Designing a minibinder against a Fluviicola DUF1569 protein

How can a small helical protein grip a surface that is largely greasy but edged with charge? This site on the DUF1569 domain-containing protein from Fluviicola offers helical leucines, isoleucine, methionines and aromatic residues, flanked by loops bearing proline, lysine and arginine. A binder must cover the nonpolar atoms without stranding polar groups away from water. All structures and binding effects described here come from computation, not measurement.

Target sequence: MIRKTLFSKQALQISIDRINQLQADKTPLWGKMNVSQMLDHCSETMKVARGEKELKRIFLSYILGSMMKESFYNDKPIPKNGPTHKDFIITTTSDFEKAKKELIDHLVAFQEAGMDKCTDAPHSFFGKITKEQWGLGMYKHLDHHLQQFGV

Starting binder, 72 residues: GDTDFLLPASLSRETKREIMRLIREMQREARPIIREYFDHPDGPMTAAEFMRRLMRVIRRYLAMIDRAKRNN

The predicted pose of the binder on its target:
Amino acid sequence: MIRKTLFSKQALQISIDRINQLQADKTPLWGKMNVSQMLDHCSETMKVARGEKELKRIFLSYILGSMMKESFYNDKPIPKNGPTHKDFIITTTSDFEKAKKELIDHLVAFQEAGMDKCTDAPHSFFGKITKEQWGLGMYKHLDHHLQQFGV
Amino acid sequence: GDTDFLLPASLSRETKREIMRLIREMQREARPIIREYFDHPDGPMTAAEFMRRLMRVIRRYLAMIDRAKRNN
Repeated sequence: MIRKTLFSKQALQISIDRINQLQADKTPLWGKMNVSQMLDHCSETMKVARGEKELKRIFLSYILGSMMKESFYNDKPIPKNGPTHKDFIITTTSDFEKAKKELIDHLVAFQEAGMDKCTDAPHSFFGKITKEQWGLGMYKHLDHHLQQFGV
Repeated sequence: GDTDFLLPASLSRETKREIMRLIREMQREARPIIREYFDHPDGPMTAAEFMRRLMRVIRRYLAMIDRAKRNN
């Protein structure tokens, strides 16, 4: 099975189709986020990948980040209920349709802009990763959360 | 490299060398915990157990690093 990247038009369309299956009252199979919080969480991570949001590297990333880096973009599933960077924790609930549209807009913009416009900044935890690794990791992260909501 | 951020210029060469040794030992002890958790996403180690085991290693080595800085 080929790993998917958010730079691919096919992977983008598959992801949009899955997002469009979500409903405002959908409950997660694991974790505590509601669906609108999950959509906003994914939008915040997309802003980082697109260079529109910059996070400082946390202290432990300098010591431990490289040991975990491969898990960002490899073909193994993300463990459920894993720790979340505090800057991506969503504490408010936005409107579902607005959150959905915003995420889709970020995903489309990321794919259309391509690797040249993907951030040059190191990942706040994993450190320096390539543009290709960003595309693989961002797909994997989105896929994890879509599975979290049964789509 | 990535750890140069952790070594202020005011530290002696000997203190920097000791801190780098402690960082490498921290990494050596953390690596099997990290591999067990991420390589086996359906395995028995929960997120809470992962964090407990990992933070135990981190806290121990940070304490040793702080002592090394004070003994500079």

Every substitution is made in the binder, and each design is built on and compared with the best design so far.

1. Problem: What does proline in place of Gln27 do? This first-helix glutamine hydrogen-bonds to the backbone of target Ile63 and rests against target Met67. Solution: Predicted binding is greatly reduced, and the starting binder stays. No reliable pose emerges. Proline cannot donate the hydrogen bond and tends to disrupt helices, either of which could be responsible.

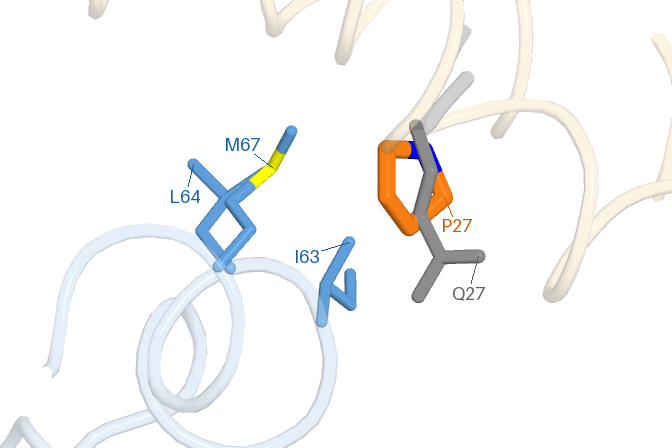
Proline in place of Gln27 near target Ile63, Leu64 and Met67, with the old side chain gray, the new one orange and target residues blue. Each close-up shows one of several predicted models, with close polar atoms joined by dashes; the text follows the consensus of the predictions, so the two can differ.

2. Problem: How does tyrosine fare in place of Asp2, a loop residue that forms a salt bridge with target Arg57 and touches target Tyr62? Solution: Predicted binding is essentially unchanged, so the aspartate stays. Tyrosine only grazes target Tyr62, and binder Leu6 leaves target Ile63. The lost salt bridge apparently contributes little, perhaps because water competes for it.

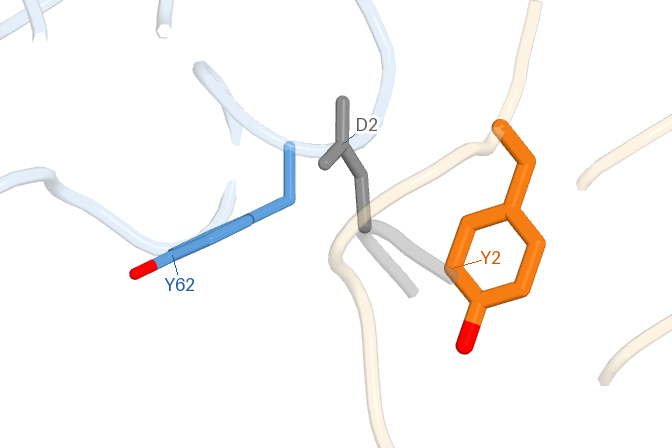
Tyrosine in place of Asp2 beside target Tyr62, with the old binder overlaid on the new pose.

3. Problem: What follows from tyrosine in place of Gln27 and phenylalanine in place of Ile58? The glutamine meets target Ile63 and Met67, while the second-helix isoleucine lies against target Leu60 and Leu64. Solution: The design ranks far lower and is dropped. It has no dependable pose. The rings may crowd the target helix, but their effects cannot be separated.

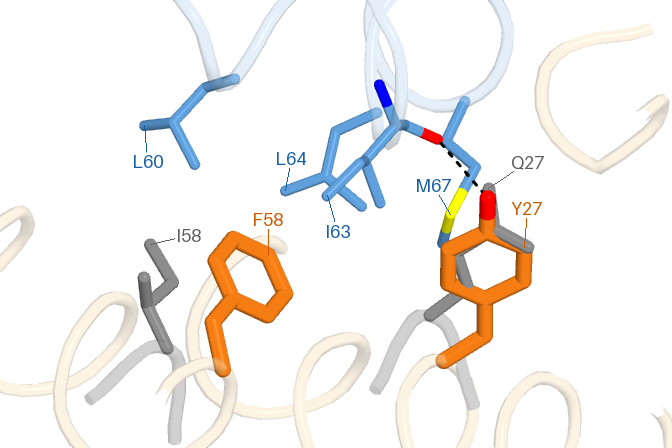
Tyrosine in place of Gln27 and phenylalanine in place of Ile58, with target Leu60, Ile63, Leu64 and Met67.

4. Problem: What happens with tyrosine in place of Phe38, whose first-helix ring contacts target Met68, Ser71 and Pro79? Solution: The design ranks about level and is not adopted. Tyrosine keeps target Ser71 and Pro79 but loses Met68, suggesting that this position can accommodate a hydroxyl without profiting from it.

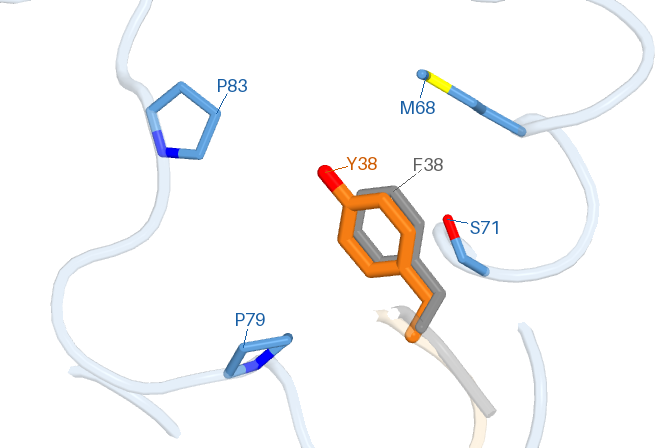
Tyrosine in place of Phe38, with target Met68, Ser71, Pro79 and Pro83.

5. Problem: What about isoleucine in place of Gln27, serine in place of Ile34, tyrosine in place of Phe38 and methionine in place of Leu54? Besides the contacts of Gln27 and Phe38 just described, Ile34 covers target Met67 and Met68, and Leu54 meets target Leu64. Solution: This is a poorer predicted binder and is set aside. Its placement is uncertain. Since Tyr38 alone is neutral, suspicion falls on the others, which remove a hydrogen-bond donor and alter nonpolar packing.

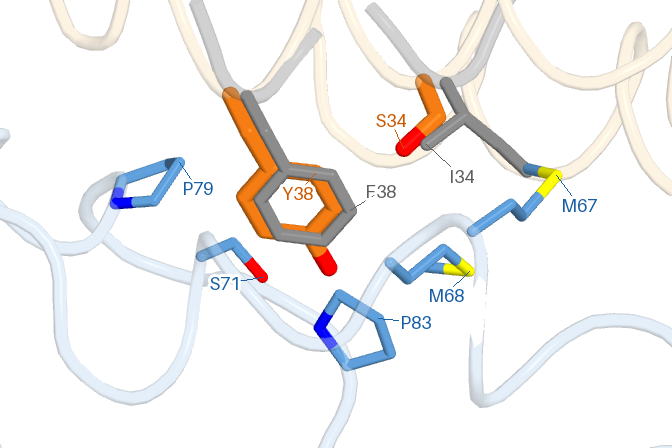
Tyrosine in place of Phe38 and serine in place of Ile34, with target Met67, Met68, Ser71 and Pro79.

6. Problem: How does threonine in place of Phe38 compare with the ring that spans target Met68, Ser71 and Pro79? Solution: Predicted binding holds roughly steady, and phenylalanine is retained. Threonine reaches only target Ser71, and binder Leu6 loses target Ile63. The ring's broad contact seems dispensable here.

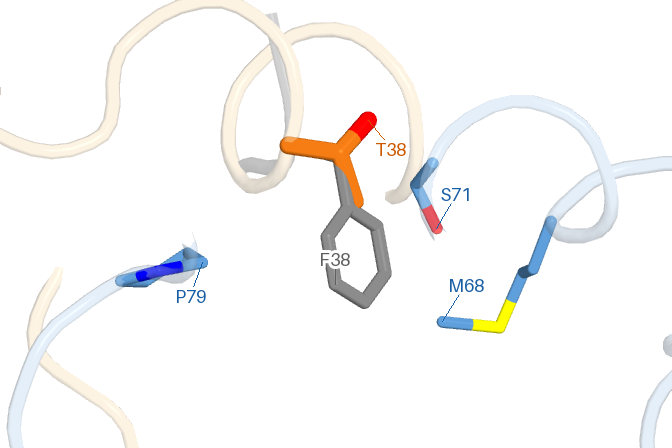
Threonine in place of Phe38, with target Met68, Ser71 and Pro79.

7. Problem: What comes of serine in place of Thr3, alanine in place of Ile23, glutamate in place of Gln27 and phenylalanine in place of Ala47? Gln27 bonds to target Ile63, while Thr3 brushes target Tyr62, Ile23 target Ile63, and Ala47 target Asn81 and Gly82. Solution: The design underperforms badly in silico and is discarded. No trustworthy pose is found. Charged glutamate cannot donate a hydrogen bond to a backbone carbonyl, a plausible cause, though the other substitutions may contribute.

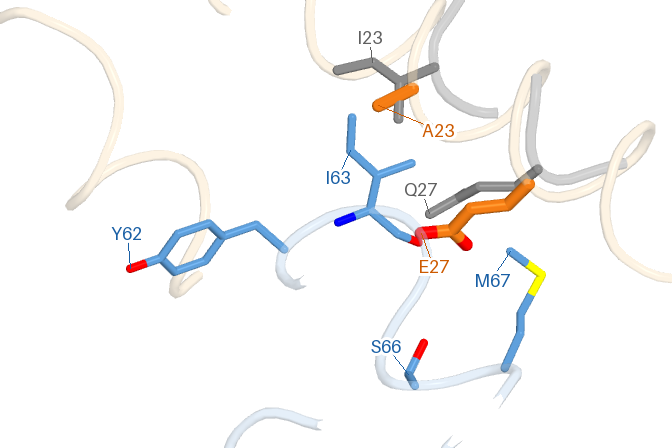
Glutamate in place of Gln27 and alanine in place of Ile23, with target Tyr62, Ile63, Ser66 and Met67.

8. Problem: What is the effect of leucine in place of Phe38, glutamine in place of Asp39, isoleucine in place of Pro41 and leucine in place of Met51? Phe38 contacts target Met68, Ser71 and Pro79; Asp39 skims target Lys76; Pro41 meets target Pro77 and Pro79; and Met51 touches target Pro83. Solution: The ranking hardly moves, so the starting binder remains. Gln39 finds no lasting partner, but the nonpolar replacements keep their predecessors' contacts, probably because such packing tolerates several shapes.

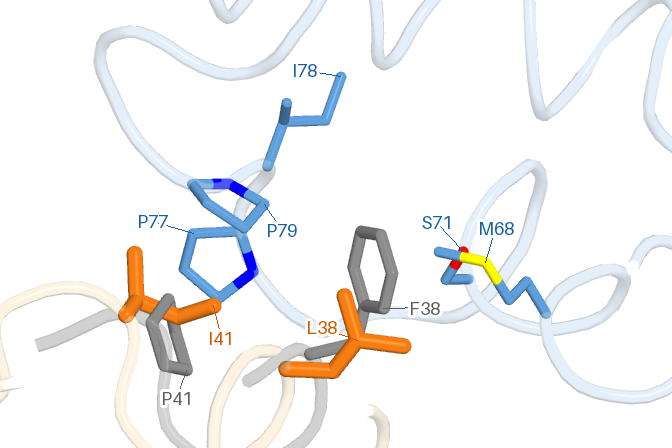
Leucine in place of Phe38 and isoleucine in place of Pro41, with target Met68, Ser71, Pro77 and Pro79.

9. Problem: How does the second helix respond to methionine in place of Phe50 and valine in place of Ile58? Phe50 grazes target Met68, and Ile58 presses on target Leu60 and Leu64. Solution: Predicted binding is improved, making this the best design so far. Met50 brushes target Phe125, and Val58 keeps target Leu60. Binder Ala30 gains target Leu64, binder Asp42 forms a salt bridge with target Lys80, and binder Met51 trades target Pro83 for Leu60. Binder Leu6 leaves target Phe59 and Ile63. Less bulk may let the helices settle differently, though neither substitution is tested alone.

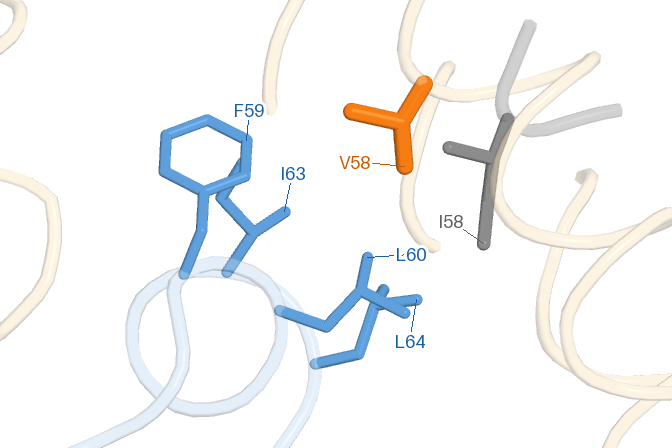
Valine in place of Ile58, with target Phe59, Leu60, Ile63 and Leu64.

10. Problem: What results from arginine in place of Gln27, leucine in place of Ala30, lysine in place of Arg35 and isoleucine in place of Leu54? Gln27 engages target Ile63 and Met67, Ala30 target Leu64, and Leu54 target Leu60 and Leu64; Arg35 has no regular partner. Solution: The design performs comparably in silico and is not kept. Arg27 and Leu30 touch target Met67, but the hydrogen bond disappears. Binder residues 51, 54 and 58 all leave target Leu60, while binder Met50 gains target Met68 and Val58 target Ile63. Gains and losses may cancel.

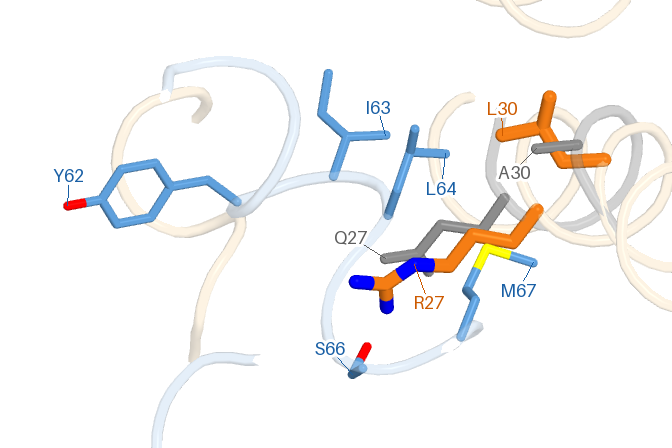
Arginine in place of Gln27 and leucine in place of Ala30, with target Ile63, Leu64 and Met67.

11. Problem: What happens with tyrosine in place of Asp2, aspartate in place of Arg31, phenylalanine in place of Tyr37 and lysine in place of Asp42? Asp2 and Asp42 pair with target Arg57 and Lys80 respectively, Arg31 lies along target Met67, and Tyr37 rests on target Pro79. Solution: A much poorer predicted binder results, and it is dropped. No convincing pose appears. Lys42 might repel target Lys80, and aspartate lacks arginine's long packing surface, but no single cause is established.

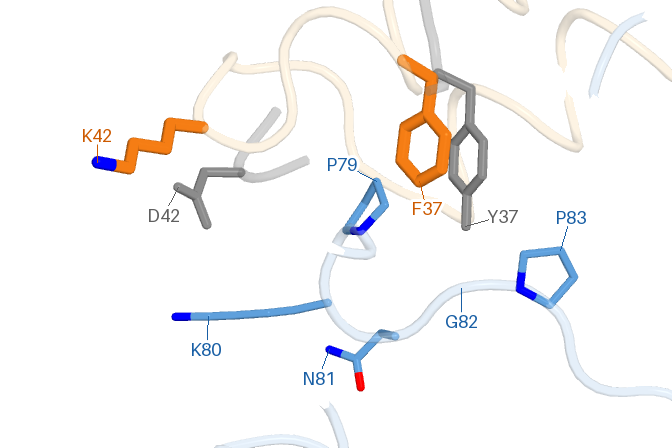
Phenylalanine in place of Tyr37 and lysine in place of Asp42, with target Pro79, Lys80 and Asn81.

12. Problem: What does alanine do in place of Arg56, a second-helix residue without a persistent target contact? Solution: Predicted binding is about the same, and arginine stays. Alanine makes no lasting contact either, consistent with a position outside the interface.

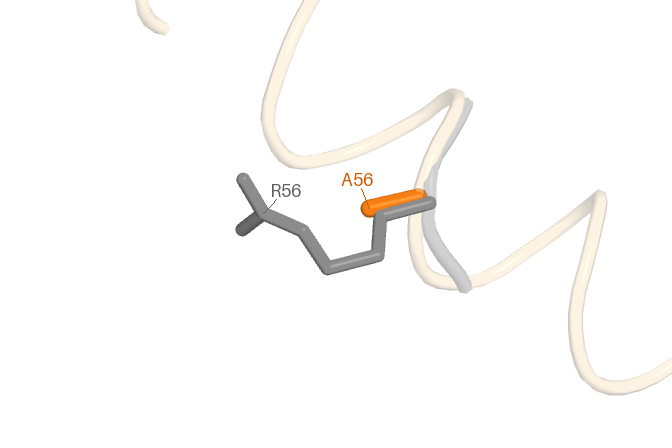
Alanine in place of Arg56, with no target residue near enough to draw.

13. Problem: How does arginine in place of Gln27 fare alone, given the glutamine's hydrogen bond to target Ile63 and contact with target Met67? Solution: It ranks higher and becomes the best design so far. Arginine preserves both interactions, so the contacts alone do not explain the gain. Its long chain and charged donor group may serve both roles better. In design 10, the accompanying substitutions may mask this benefit.

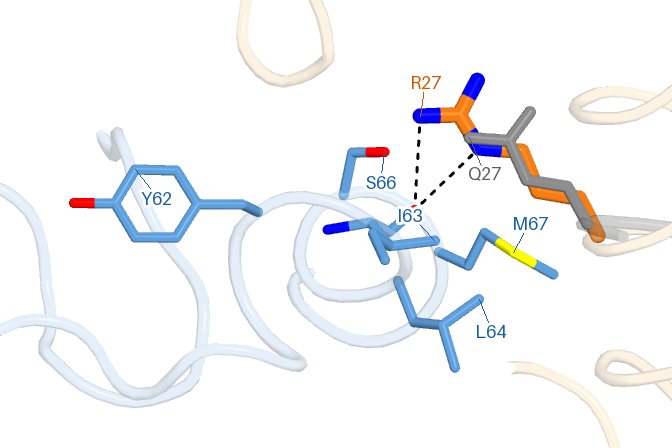
Arginine in place of Gln27, with target Tyr62, Ile63, Ser66 and Met67.

14. Problem: What follows from serine in place of Gly1, valine in place of Ile19, arginine in place of Met20 and isoleucine in place of Met26? Only Met26 steadily touches the target, at Ile63. Solution: The design outperforms the best design so far in silico and replaces it. Ile26 keeps that contact, the other new residues stay clear, and binder Phe5 shifts from target Ile63 to Tyr62. The less flexible isoleucine might pack more snugly, but the credit belongs to the group.

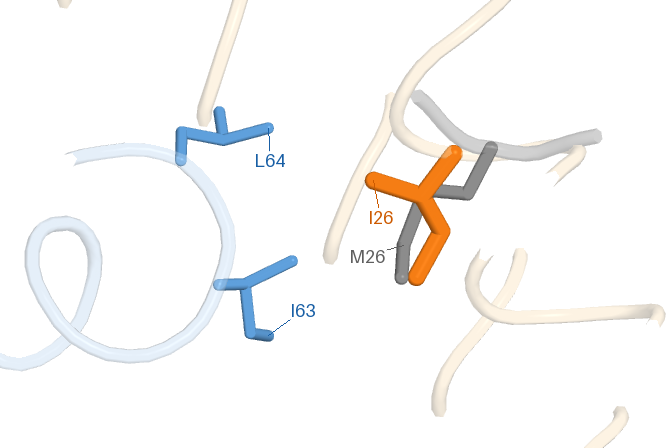
Isoleucine in place of Met26, with target Ile63 and Leu64.

15. Problem: What about isoleucine in place of Phe5 and phenylalanine in place of Tyr37? The loop's Phe5 contacts target Phe59 and Tyr62, and Tyr37 meets target Pro79. Solution: Predicted binding is sharply reduced, and neither substitution is kept. Ile5 touches target Tyr62 and Ile63, while Phe37 retains target Pro79. Binder Val58 gains target Phe59, and binder Asp2 loses target Tyr62. Lost aromatic packing may matter, as may the missing hydroxyl, since design 11 also carries Phe37.

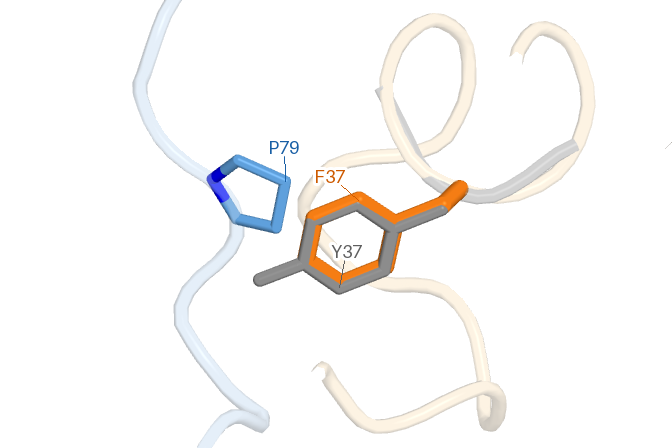
Phenylalanine in place of Tyr37 beside target Pro79.

16. Problem: What is the effect of isoleucine in place of both Phe38 and Thr46? Phe38 spans target Met68, Ser71 and Pro79, and the loop's Thr46 skims target Asn81. Solution: The design ranks much lower and is set aside. The binder shifts: Ile38 touches target Glu70 and bonds through its backbone to target Lys76, while Ile46 has no steady contact. Despite new contacts at binder Leu6 and Arg27, binder Phe5, Ala30 and Asp39 lose target Phe59, Leu64 and Lys76 respectively. Because position 38 tolerates other replacements, losing Thr46, which may cap the second helix, is a possible cause.

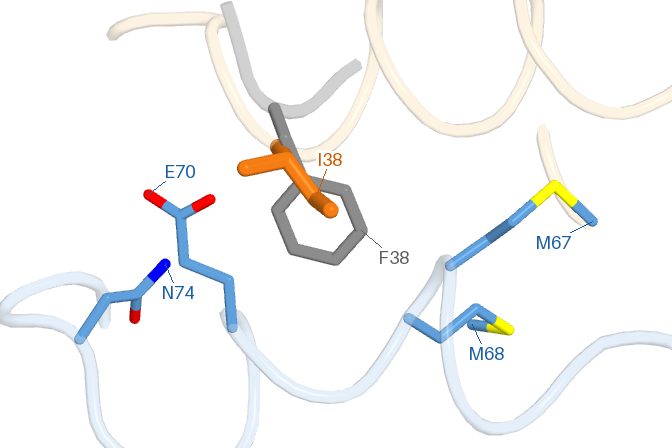
Isoleucine in place of Phe38 near target Met67, Met68, Glu70 and Asn74, with the old binder overlaid on the new pose.

17. Problem: What comes of methionine in place of Ile26, which touches target Ile63, and valine in place of Leu54, which touches target Leu64? Solution: The pair underperforms heavily in silico and is not carried forward. Met26 keeps target Ile63, but Val54 meets target Leu60 instead, and binder Ile34 picks up target Leu64. Binder Phe5, Pro41 and Met51 lose their links to target Tyr62, Lys80 and Phe125 respectively. Valine may be too short, although restoring Met26 could also cost something.

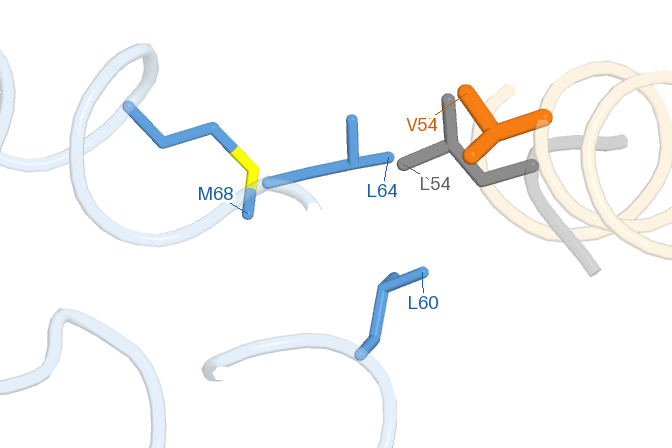
Valine in place of Leu54, with target Leu60, Leu64 and Met68.

Design 14 is the best overall, a far better predicted binder than the start, with a confidently modelled interface. It carries Ser1, Val19, Arg20, Ile26, Arg27, Met50 and Val58.

Final binder: SDTDFLLPASLSRETKREVRRLIREIRREARPIIREYFDHPDGPMTAAEMMRRLMRVVRRYLAMIDRAKRNN

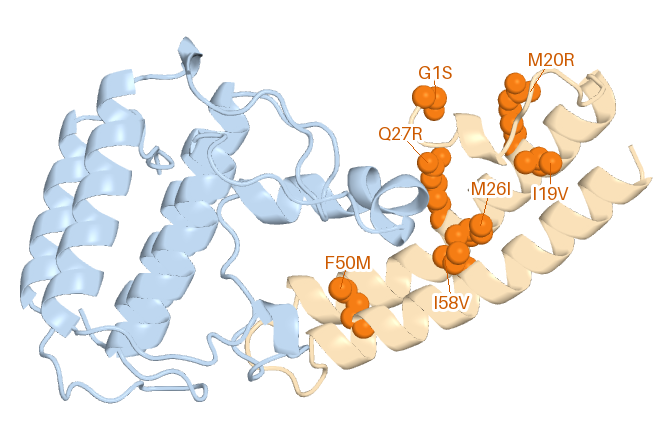
The final complex, with the target pale blue, the binder pale orange and side chains that differ from the start as orange spheres.

The predictions favor nonpolar coverage of the target's helical patch. Binder Phe5 and Leu62 meet target Phe59, and binder Ile26 meets target Ile63. Binder Ala30 and Leu54 cover target Leu64, binder Met51, Met55 and Val58 cover target Leu60, and binder Arg31 and Ile34 lie against target Met67. Position 27 offers the clearest lesson: a long hydrogen-bond donor, preferably arginine, reaching the backbone of target Ile63. At the edge, binder Tyr37 rests on target Pro79, and binder Asp39 and Asp42 pair with target Lys76 and Lys80. Positions 2, 38 and 56 show some tolerance.

The predictions argue against proline at position 27. With less certainty, because these substitutions come in groups, they also disfavor tyrosine, isoleucine or glutamate there, a ring at 58, charge reversal at 31 or 42, valine at 54, and replacing Phe5, Tyr37 or Thr46.